# A minibinder against a Mesorhizobium DUF995 protein

The starting design is an 80-residue minibinder that lays two helices against a DUF995 domain-containing protein from an unclassified Mesorhizobium.

Target sequence: MTTLSTAGFDPLPNDALKTLIVGKVLHLGKGNSVATYFADGKYDSVGTKDHSTGTYAFEGDKVCVHFMAGPTRKGSWCGQIAMIGTDYWLIATNGDRWKVKSITPLAEPAPKPS

Starting binder sequence: PPLSPEAPEAQETIDFLIRMLSRQAAATGGGPASPVNAALLDILEIKVAEYVRLTKKNKSAKAKRKEYKKRLKELKKKFQ

Structure prediction before any mutation:
């Protein structure tokens, strides 16, 4: 195992990335970060002290979020989901990264229909 | 009839997921899937079903449909 420094950076291709996150809630490692990728292209995230909204789209093997309104942020962010070792990471182009702890379907667990 | 353009795309995704999940199973020794691996297994199942639907009328894809169903079953067993 002389190549542990290359233990696999395997970014999800476009189709897998889309299928994995569209209509899903991502639970991200740095504490309680939760990011929701609505099927209609809207984005919502709740971090420790932040709540951000916007829209998202895919650019190749990246998802890009454009923040529209939020108390803390404007601008955009792009990232990939990649397997590194046995873990999955959301990795921004600026180098920020979040371990992906779980991905759940956007819940409709409410007992009443809408 | 010719394959729809979505079938090769689904095939590429299936091939990628099989490779990644096989490496995960080998690296972890199998057993209950992690939450993300469970989500990826669900995606693999969805994509295999999509490939089967898209290629059902294509006789040349029959062997690949059988292969994908078999690989999905094997991976689900490895992560049980």
């Amino acid at each position: 195992m002389t190549t542990l420094s290359t233990a696999g950076f395997d970014p999800l291709p476009n189709d897998a990335l889309k299928t994995l996150i569209v209509g899903k809630v991502l639970h991200l490692g740095k504490g309680n970060s939760v990011a929701t990728y609505f099927a209609d292209g809207k984005y919502d995230s709740v971090g420790t002290k932040d709540h951000s909204t916007g829209t998202y789209a895919f650019e190749g093997d990246k998802v890009c979020v454009h923040f529209m309104a939020g108390p803390t942020r404007k601008g955009s962010w792009c990232g990939q989901i990649a397997m590194i070792g046995t873990d999955y990471w959301l990795i921004a182009t600026n180098g920020d990264r979040w371990k992906v702890k779980s991905i759940t379907p956007l819940a409709e667990p409410a007992p009443k229909p809408s | 009839p010719p394959l729809s353009p979505e079938a090769p795309e689904a095939q590429e995704t299936i091939d990628f997921l099989i490779r990644m999940l096989s490496r995960q199973a080998a690296a972890t020794g199998g057993g209950p899937a992690s939450p993300v691996n469970a989500a990826l297994l669900d995606i693999l199942e969805i994509k295999v079903a999509e490939y089967v639907r898209l290629t059902k009328k294509n006789k040349s894809a029959k062997a690949k449909r059988k292969e994908y169903k078999k690989r999905l079953k094997e991976l689900k067993k490895k992560f049980q």

The binder's first helix runs past the target's Asp15, along the loop from Asp10 to Pro13, and on to Met83, Thr86 and Tyr88. Its second helix covers the target's Ser102, Val100, Tyr88, Leu20 and Thr19, with a salt bridge to Asp15.

All structures and changes in binding here are computed, and none has been checked by measurement. Mutations are always in the binder, and each variant is compared with the reference, the best design up to that point.

## Around the target's Met83 and Tyr88

With Ala10→Thr and Met20→Leu, does the binder become less sticky toward the target? No, it is predicted to become stickier. Leu20 keeps methionine's contacts with the target's Met83 and Tyr88 and also reaches its Asp10, while binder position 10 has no lasting contact either way. A less flexible hydrophobic side chain may suit this patch, though the mutations are not tested separately. Both are carried forward.

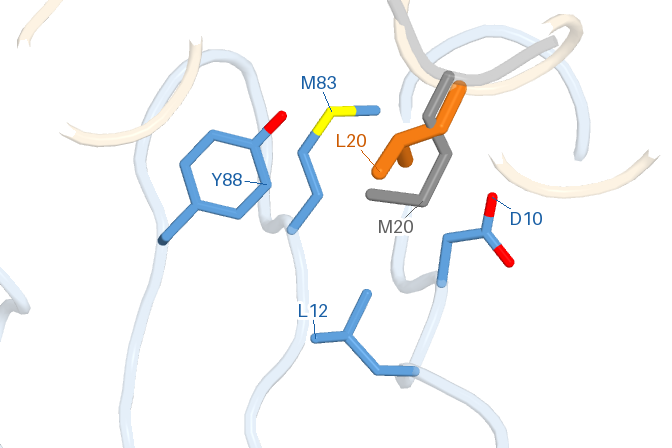
Met20→Leu beside the target's Asp10, Leu12, Met83 and Tyr88, with the old side chain gray, the new one orange and target residues blue. Throughout, dashed lines are the polar contacts of just the one model drawn; the discussion ignores those that don't recur across predictions.

Are Leu20→Gln and Thr28→Ser likely to make the binder stickier? No, it is likely much less sticky. Gln20 hydrogen-bonds to the target's Asp10 but gives up leucine's packing against Met83 and Tyr88, and Ser28 loses threonine's hold on the target's Thr86. The new polar bond seems poor compensation for the lost nonpolar contact.

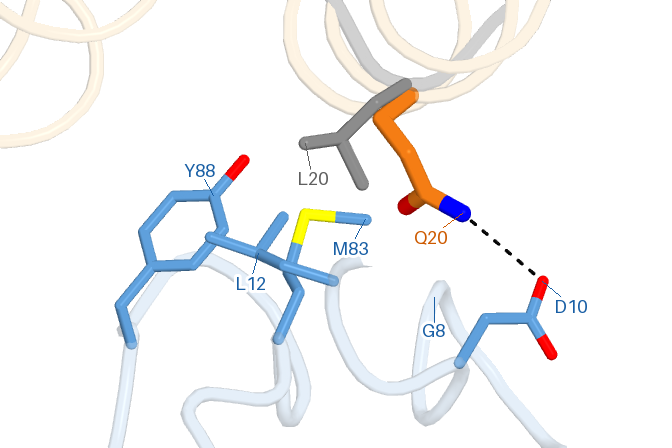
Leu20→Gln among the target's Asp10, Leu12, Met83 and Tyr88.

What is the likely effect of Ile14→Ala with Asn37→Ser? Likely a gain in binding. Ser37 preserves the hydrogen bond to the target's Tyr88 without asparagine's additional packing, and neither residue at binder position 14 settles against the target. A small hydroxyl appears sufficient beside the tyrosine, but the contacts do not explain the gain. Both mutations join the reference.

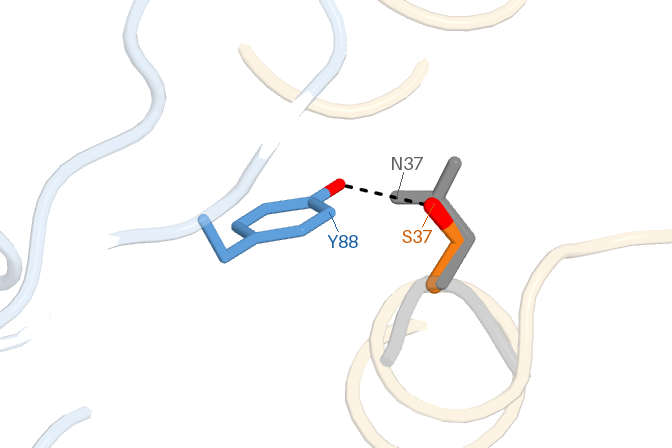
Asn37→Ser next to the target's Tyr88.

How do Arg23→Asn and Gln24→Arg alter the interaction? The modelled interaction is diminished. Arg24 retains glutamine's hydrogen bond to the backbone of the target's Thr86 and its contact with Met83, and adds Tyr88. Asn23, however, only grazes the Met83 that arginine lay against, so the shorter side chain may be the cost.

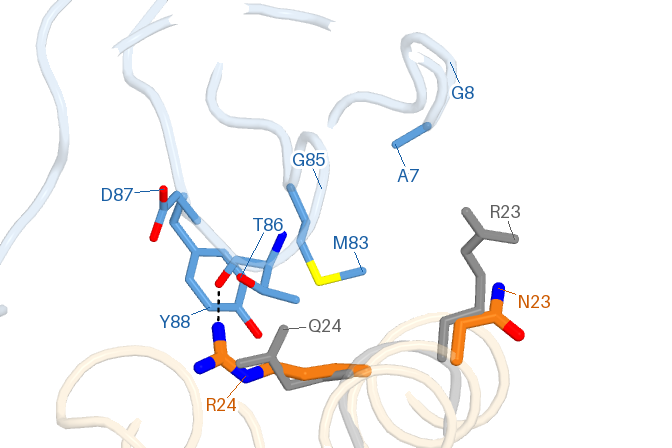
Gln24→Arg and Arg23→Asn near the target's Met83, Thr86 and Tyr88.

## The target's Asp10 loop and the surface beside it

For Phe16→Arg with Lys47→Tyr, which way does binding move? Sharply downward, in the prediction. Phe16 spreads across the target's Asp10, Pro11, Leu12 and Pro13, whereas arginine rests only on Pro13 and hydrogen-bonds to the Pro11 backbone. Tyr47 touches the target's Asp15 but, being uncharged, cannot replace lysine's salt bridge. Either loss could matter.

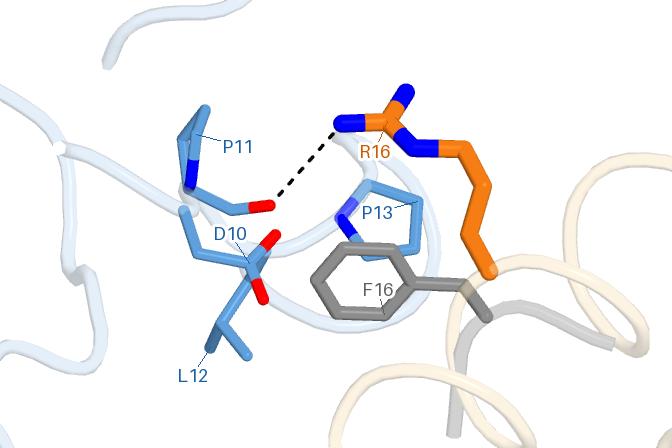
Phe16→Arg along the target's loop from Asp10 to Pro13.

Would Leu21→Phe and Arg23→Leu strengthen the binder's grip? No, the computed grip is far weaker. Phe21 loses leucine's faint touch on the target's Tyr88, Leu23 lacks arginine's contact with Met83, and the binder's Thr28 leaves the target's Thr86. Extra hydrophobic character probably offers little when it does not meet the target.

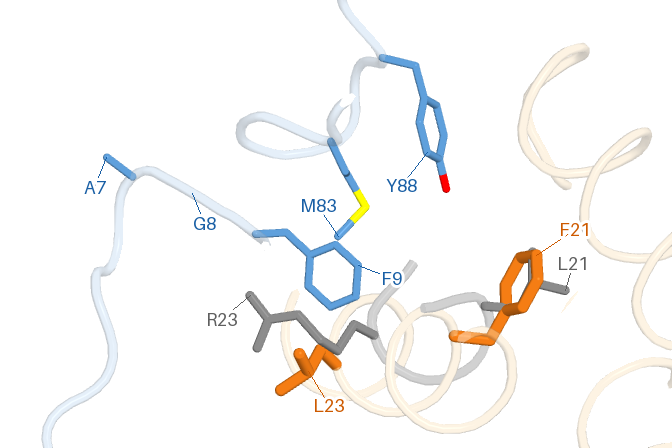
Arg23→Leu and Leu21→Phe with the target's Gly8, Phe9, Met83 and Tyr88.

With Pro35→Lys and Ile43→Pro, does the binder become less sticky? Yes, it is predicted to be far less sticky, and its position on the target becomes uncertain. In the reference, Pro35 meets the target's Ser102 and Ile43 lies against its Thr19 and Leu20. Proline is comfortable at the start of a helix but breaks backbone hydrogen bonding farther in, so Pro43 may distort the second helix.

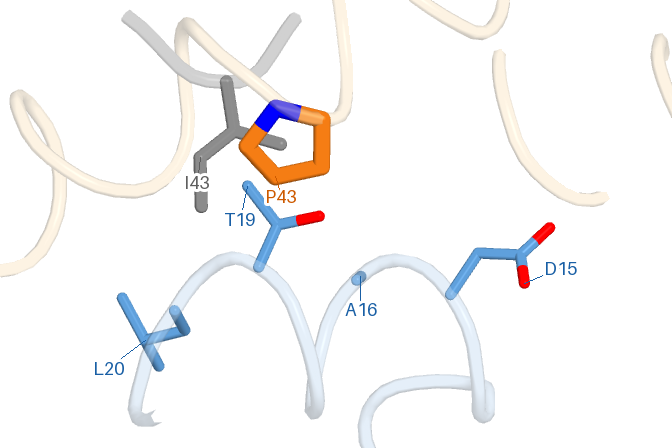
Ile43→Pro by the target's Asp15, Ala16, Thr19 and Leu20.

Are Gln24→Leu and Ala39→Tyr likely to make the binder stickier? No, it is likely much less sticky, with no dependable model of the bound arrangement. Leucine's side chain cannot form the hydrogen bond Gln24 makes to the target's Thr86 backbone. Ala39 just brushes the target's Leu20, and a tyrosine there might crowd the interface.

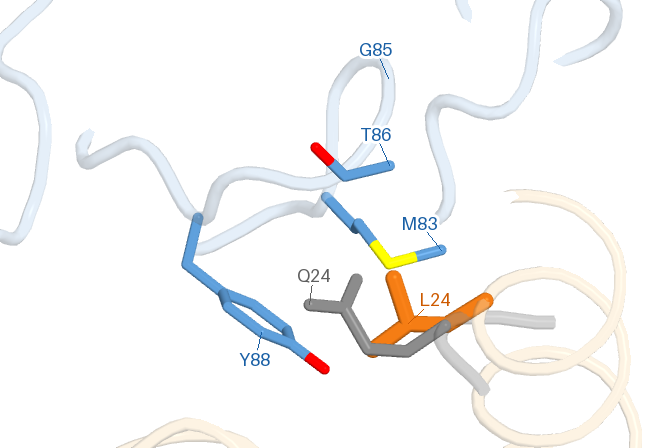
Gln24→Leu near the target's Met83, Gly85, Thr86 and Tyr88.

What is the likely effect of Phe16→Leu with Leu21→His? Likely a loss in binding. Leu16 still meets the target's Asp10 and Pro13 but misses Pro11 and Leu12, suggesting that it covers the loop less well than a flat ring. His21 finds no lasting partner, and the binder's Ser37 loses its hydrogen bond to the target's Tyr88.

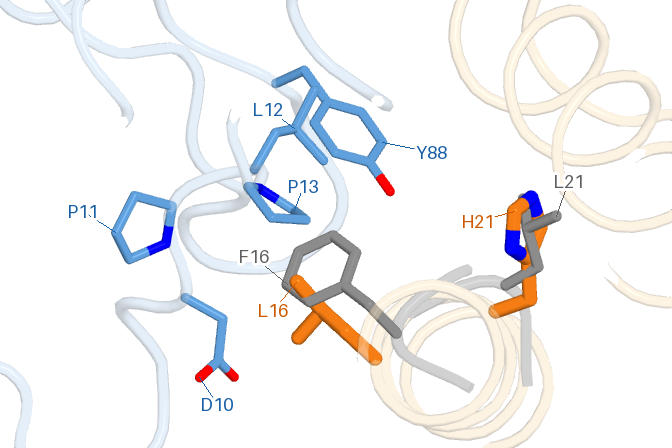
Phe16→Leu and Leu21→His with the target's Asp10 to Pro13 loop and Tyr88.

## Across the face of the two binder helices

How do Ala25→Val and Ile46→Glu alter the interaction? The predicted interaction is enhanced. Binder position 25 stays clear of the target, and Glu46 only skims the target's Thr19, where isoleucine had no regular contact. So little contact does not explain the gain, although glutamate may suit an exposed helix surface better. Both mutations pass into the reference.

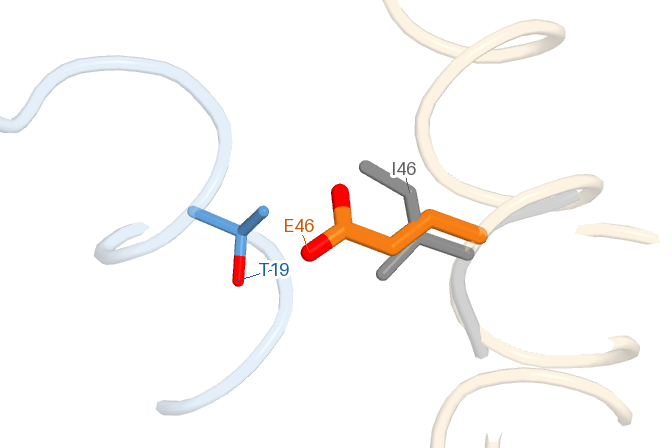
Ile46→Glu beside the target's Thr19.

For Leu40→Arg with Lys47→Ser, which way does binding move? Steeply downward in the model, which no longer places the binder reliably. Leu40 nestles among the target's Leu12, Leu20 and Tyr88, a hydrophobic setting that should be costly for a charged arginine. Serine also removes the positive charge that pairs with the target's Asp15.

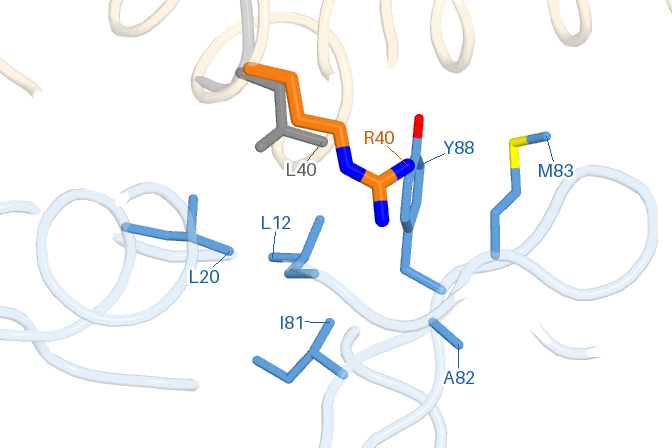
Leu40→Arg, laid onto the reference's pose, among the target's Leu12, Leu20, Met83 and Tyr88.

Would Gln24→Met and Glu46→Pro strengthen the grip? No, the expected grip is much weaker, and how the binder sits is left in doubt. Gln24 lies against the target's Met83, Thr86 and Tyr88 while bonding to the Thr86 backbone. Methionine has similar length but no amide to donate that bond, and a proline within the second helix could do harm of its own.

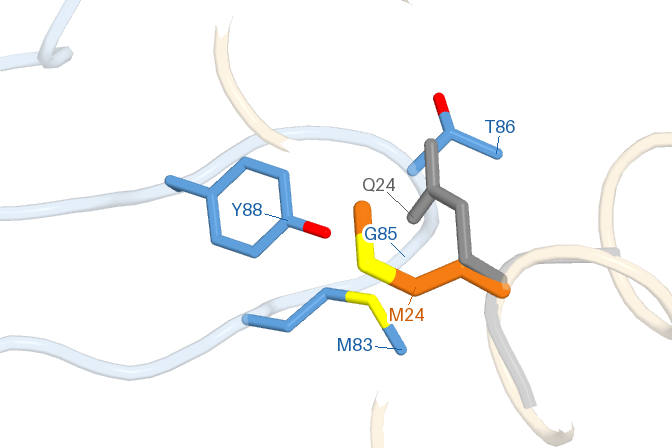
Gln24→Met, overlaid on the reference's pose, near the target's Met83, Thr86 and Tyr88.

With Phe16→Met and Arg23→Gln, does the binder become less sticky? Yes, far less sticky, by prediction. Of the target loop that phenylalanine covered, Met16 holds only Pro13. Arg23 in this reference forms a salt bridge with the target's Asp10 and leans on Met83, while neutral Gln23 merely brushes them and Gly8. Both mutations plausibly loosen the first helix's hold.

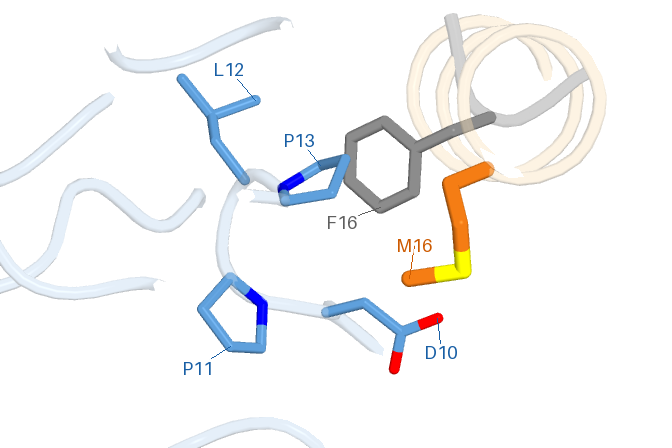
Phe16→Met against the target's Asp10, Pro11, Leu12 and Pro13.

## Near the target's Thr86 and the Val100 strand

Are Leu21→Ile and Ser34→Lys likely to make the binder stickier? No, it is likely much less sticky. Ser34, in a binder loop, only grazes the target's Tyr88, whereas Lys34 gains a hydrogen bond to Thr86 and a salt bridge with Asp87. Meanwhile Ile21 loses leucine's light contact with the target's Tyr88, and the binder's Gln24 no longer rests against Thr86. These small losses do not readily explain so large a predicted drop.

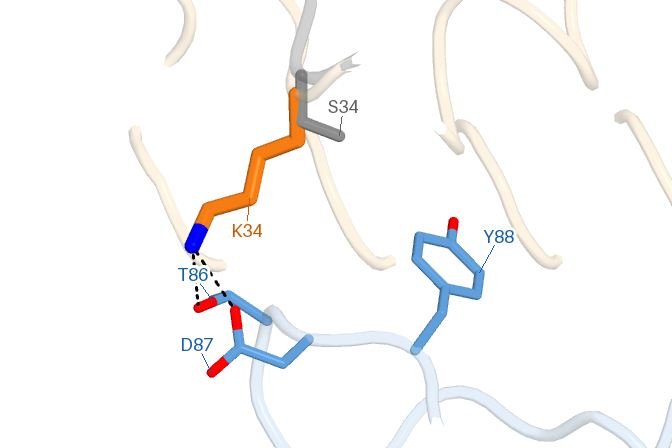
Ser34→Lys beside the target's Thr86, Asp87 and Tyr88.

What is the likely effect of Pro35→Asn with Val36→Phe? Likely a large loss in binding. Asn35 stays against the target's Ser102 and adds a hydrogen bond to the Ile103 backbone. Phe36 keeps valine's contacts with the target's Tyr88 and Val100, trading Ser102 for Leu20 and Ile103. The contacts alone do not account for the result, though the ring may be too bulky or the helix may miss its rigid proline.

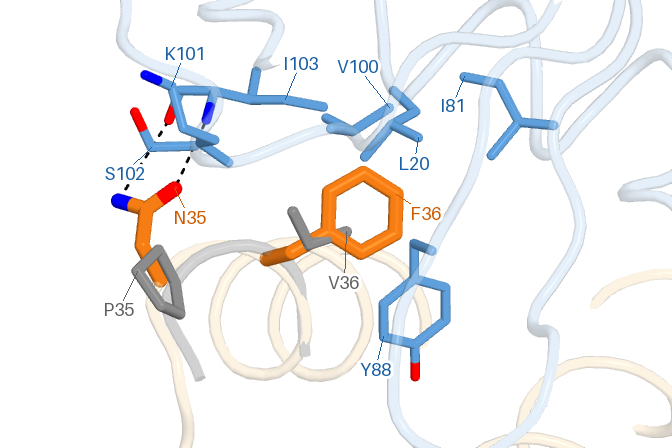
Val36→Phe and Pro35→Asn with the target's Leu20, Tyr88 and the strand from Val100 to Ile103.

How do Leu21→Phe and Val36→Gln alter the interaction? The computed interaction is greatly diminished, and no trustworthy docking emerges. Val36 fits against the target's Tyr88, Val100 and Ser102, a largely nonpolar spot that may suit a longer, polar glutamine poorly. Phe21 also appears in an earlier unfavorable variant, so it could share the blame.

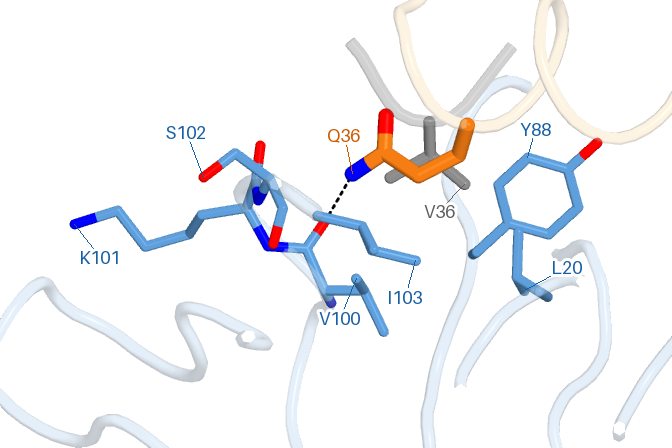
Val36→Gln near the target's Tyr88, Val100, Ser102 and Ile103.

For Thr13→Arg with Val36→Ser, which way does binding move? Far downward in the prediction, with the binder's placement unresolved. Thr13 hydrogen-bonds to the target's Asp15 and sits close against Ala16, where arginine may be too long despite its complementary charge. Serine offers little of valine's nonpolar surface to the target's Tyr88 and Val100.

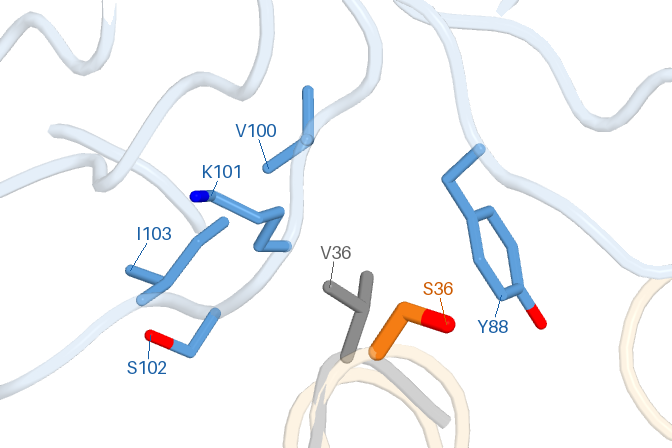
Val36→Ser, placed on the reference's pose, by the target's Tyr88, Val100 and Ser102.

## From the target's Asp10 to its Leu20

Would Phe16→His and Arg19→Lys strengthen the grip? No, they are predicted to weaken it. His16 hydrogen-bonds to the target's Asp10 and the Pro11 backbone and still meets Pro13, but like every replacement tried here it misses Leu12. Lys19 keeps the positive charge yet loses arginine's salt bridge with the target's Asp10, perhaps because its reach is shorter.

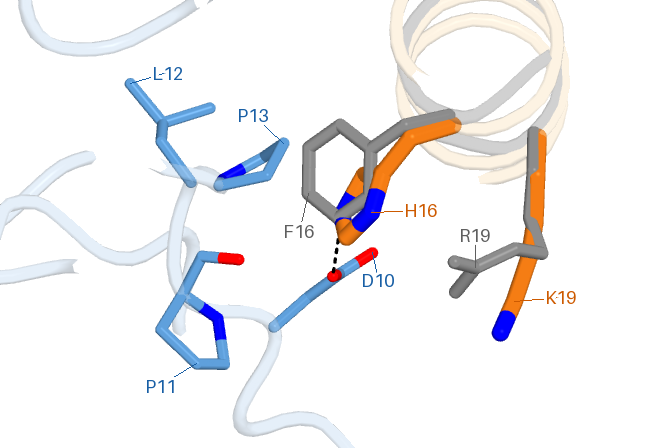
Phe16→His and Arg19→Lys along the target's loop from Asp10 to Pro13.

With Glu9→Gln and Ile43→Val, does the binder become less sticky? No, it is predicted to be about equally sticky. Gln9 stays against the target's Asp15 without glutamate's like charge, and Val43 keeps isoleucine's contacts with the target's Thr19 and Leu20. Both mutations seem tolerated, although opposing effects could cancel. Neither is carried forward.

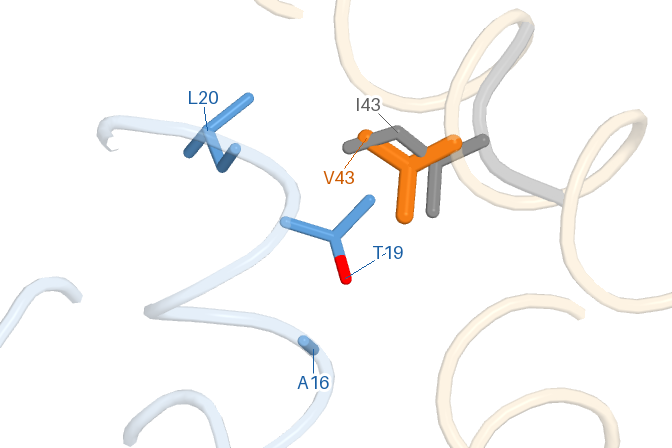
Ile43→Val beside the target's Ala16, Thr19 and Leu20.

## What the target asks of a binder

The best design overall carries Ala10→Thr, Ile14→Ala, Met20→Leu, Ala25→Val, Asn37→Ser and Ile46→Glu. It is predicted to bind far better than the starting design, and its interface is modelled with confidence.

Final binder sequence: PPLSPEAPETQETADFLIRLLSRQVAATGGGPASPVSAALLDILEEKVAEYVRLTKKNKSAKAKRKEYKKRLKELKKKFQ

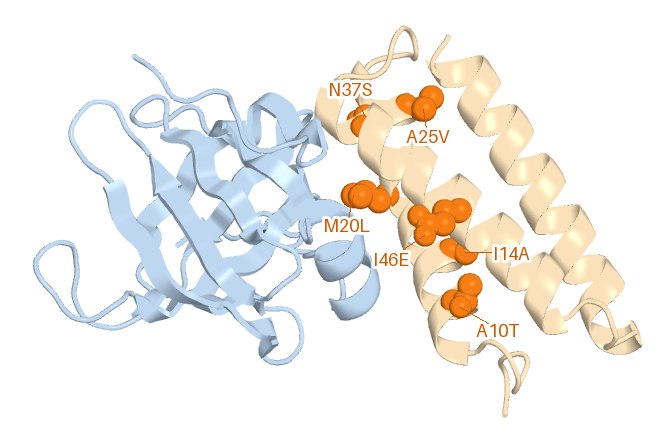
The whole final complex, with the target pale blue, the binder pale orange and the side chains that differ from the start as orange spheres.

Because the mutations come in pairs, preferences at single positions remain inferences. The predictions favor a hydrophobic center: Phe16 across the target's Asp10 to Pro13 loop, Leu20 against its Met83, a compact Val36 against its Tyr88 and Val100, and Leu40 among its Leu12, Leu20 and Tyr88. Isoleucine or valine serves at binder position 43, over the target's Thr19 and Leu20.

Around that center, they favor well-placed polar groups. The binder's Arg19 and Arg23 pair with the target's Asp10, and its Thr13 and Lys47 engage Asp15. Gln24 bonds to the target's Thr86 backbone, and Ser37 to its Tyr88. The binder's Leu21, Thr28 and Pro35 also appear worth keeping, though their contacts are modest.

The predictions disfavor polar or charged residues in the hydrophobic center, extra bulk at binder positions 36 and 39, prolines inside the second helix, and removal of the positive charges facing the target's aspartates. They also give no support to adding a hydrogen bond or salt bridge at the expense of existing packing.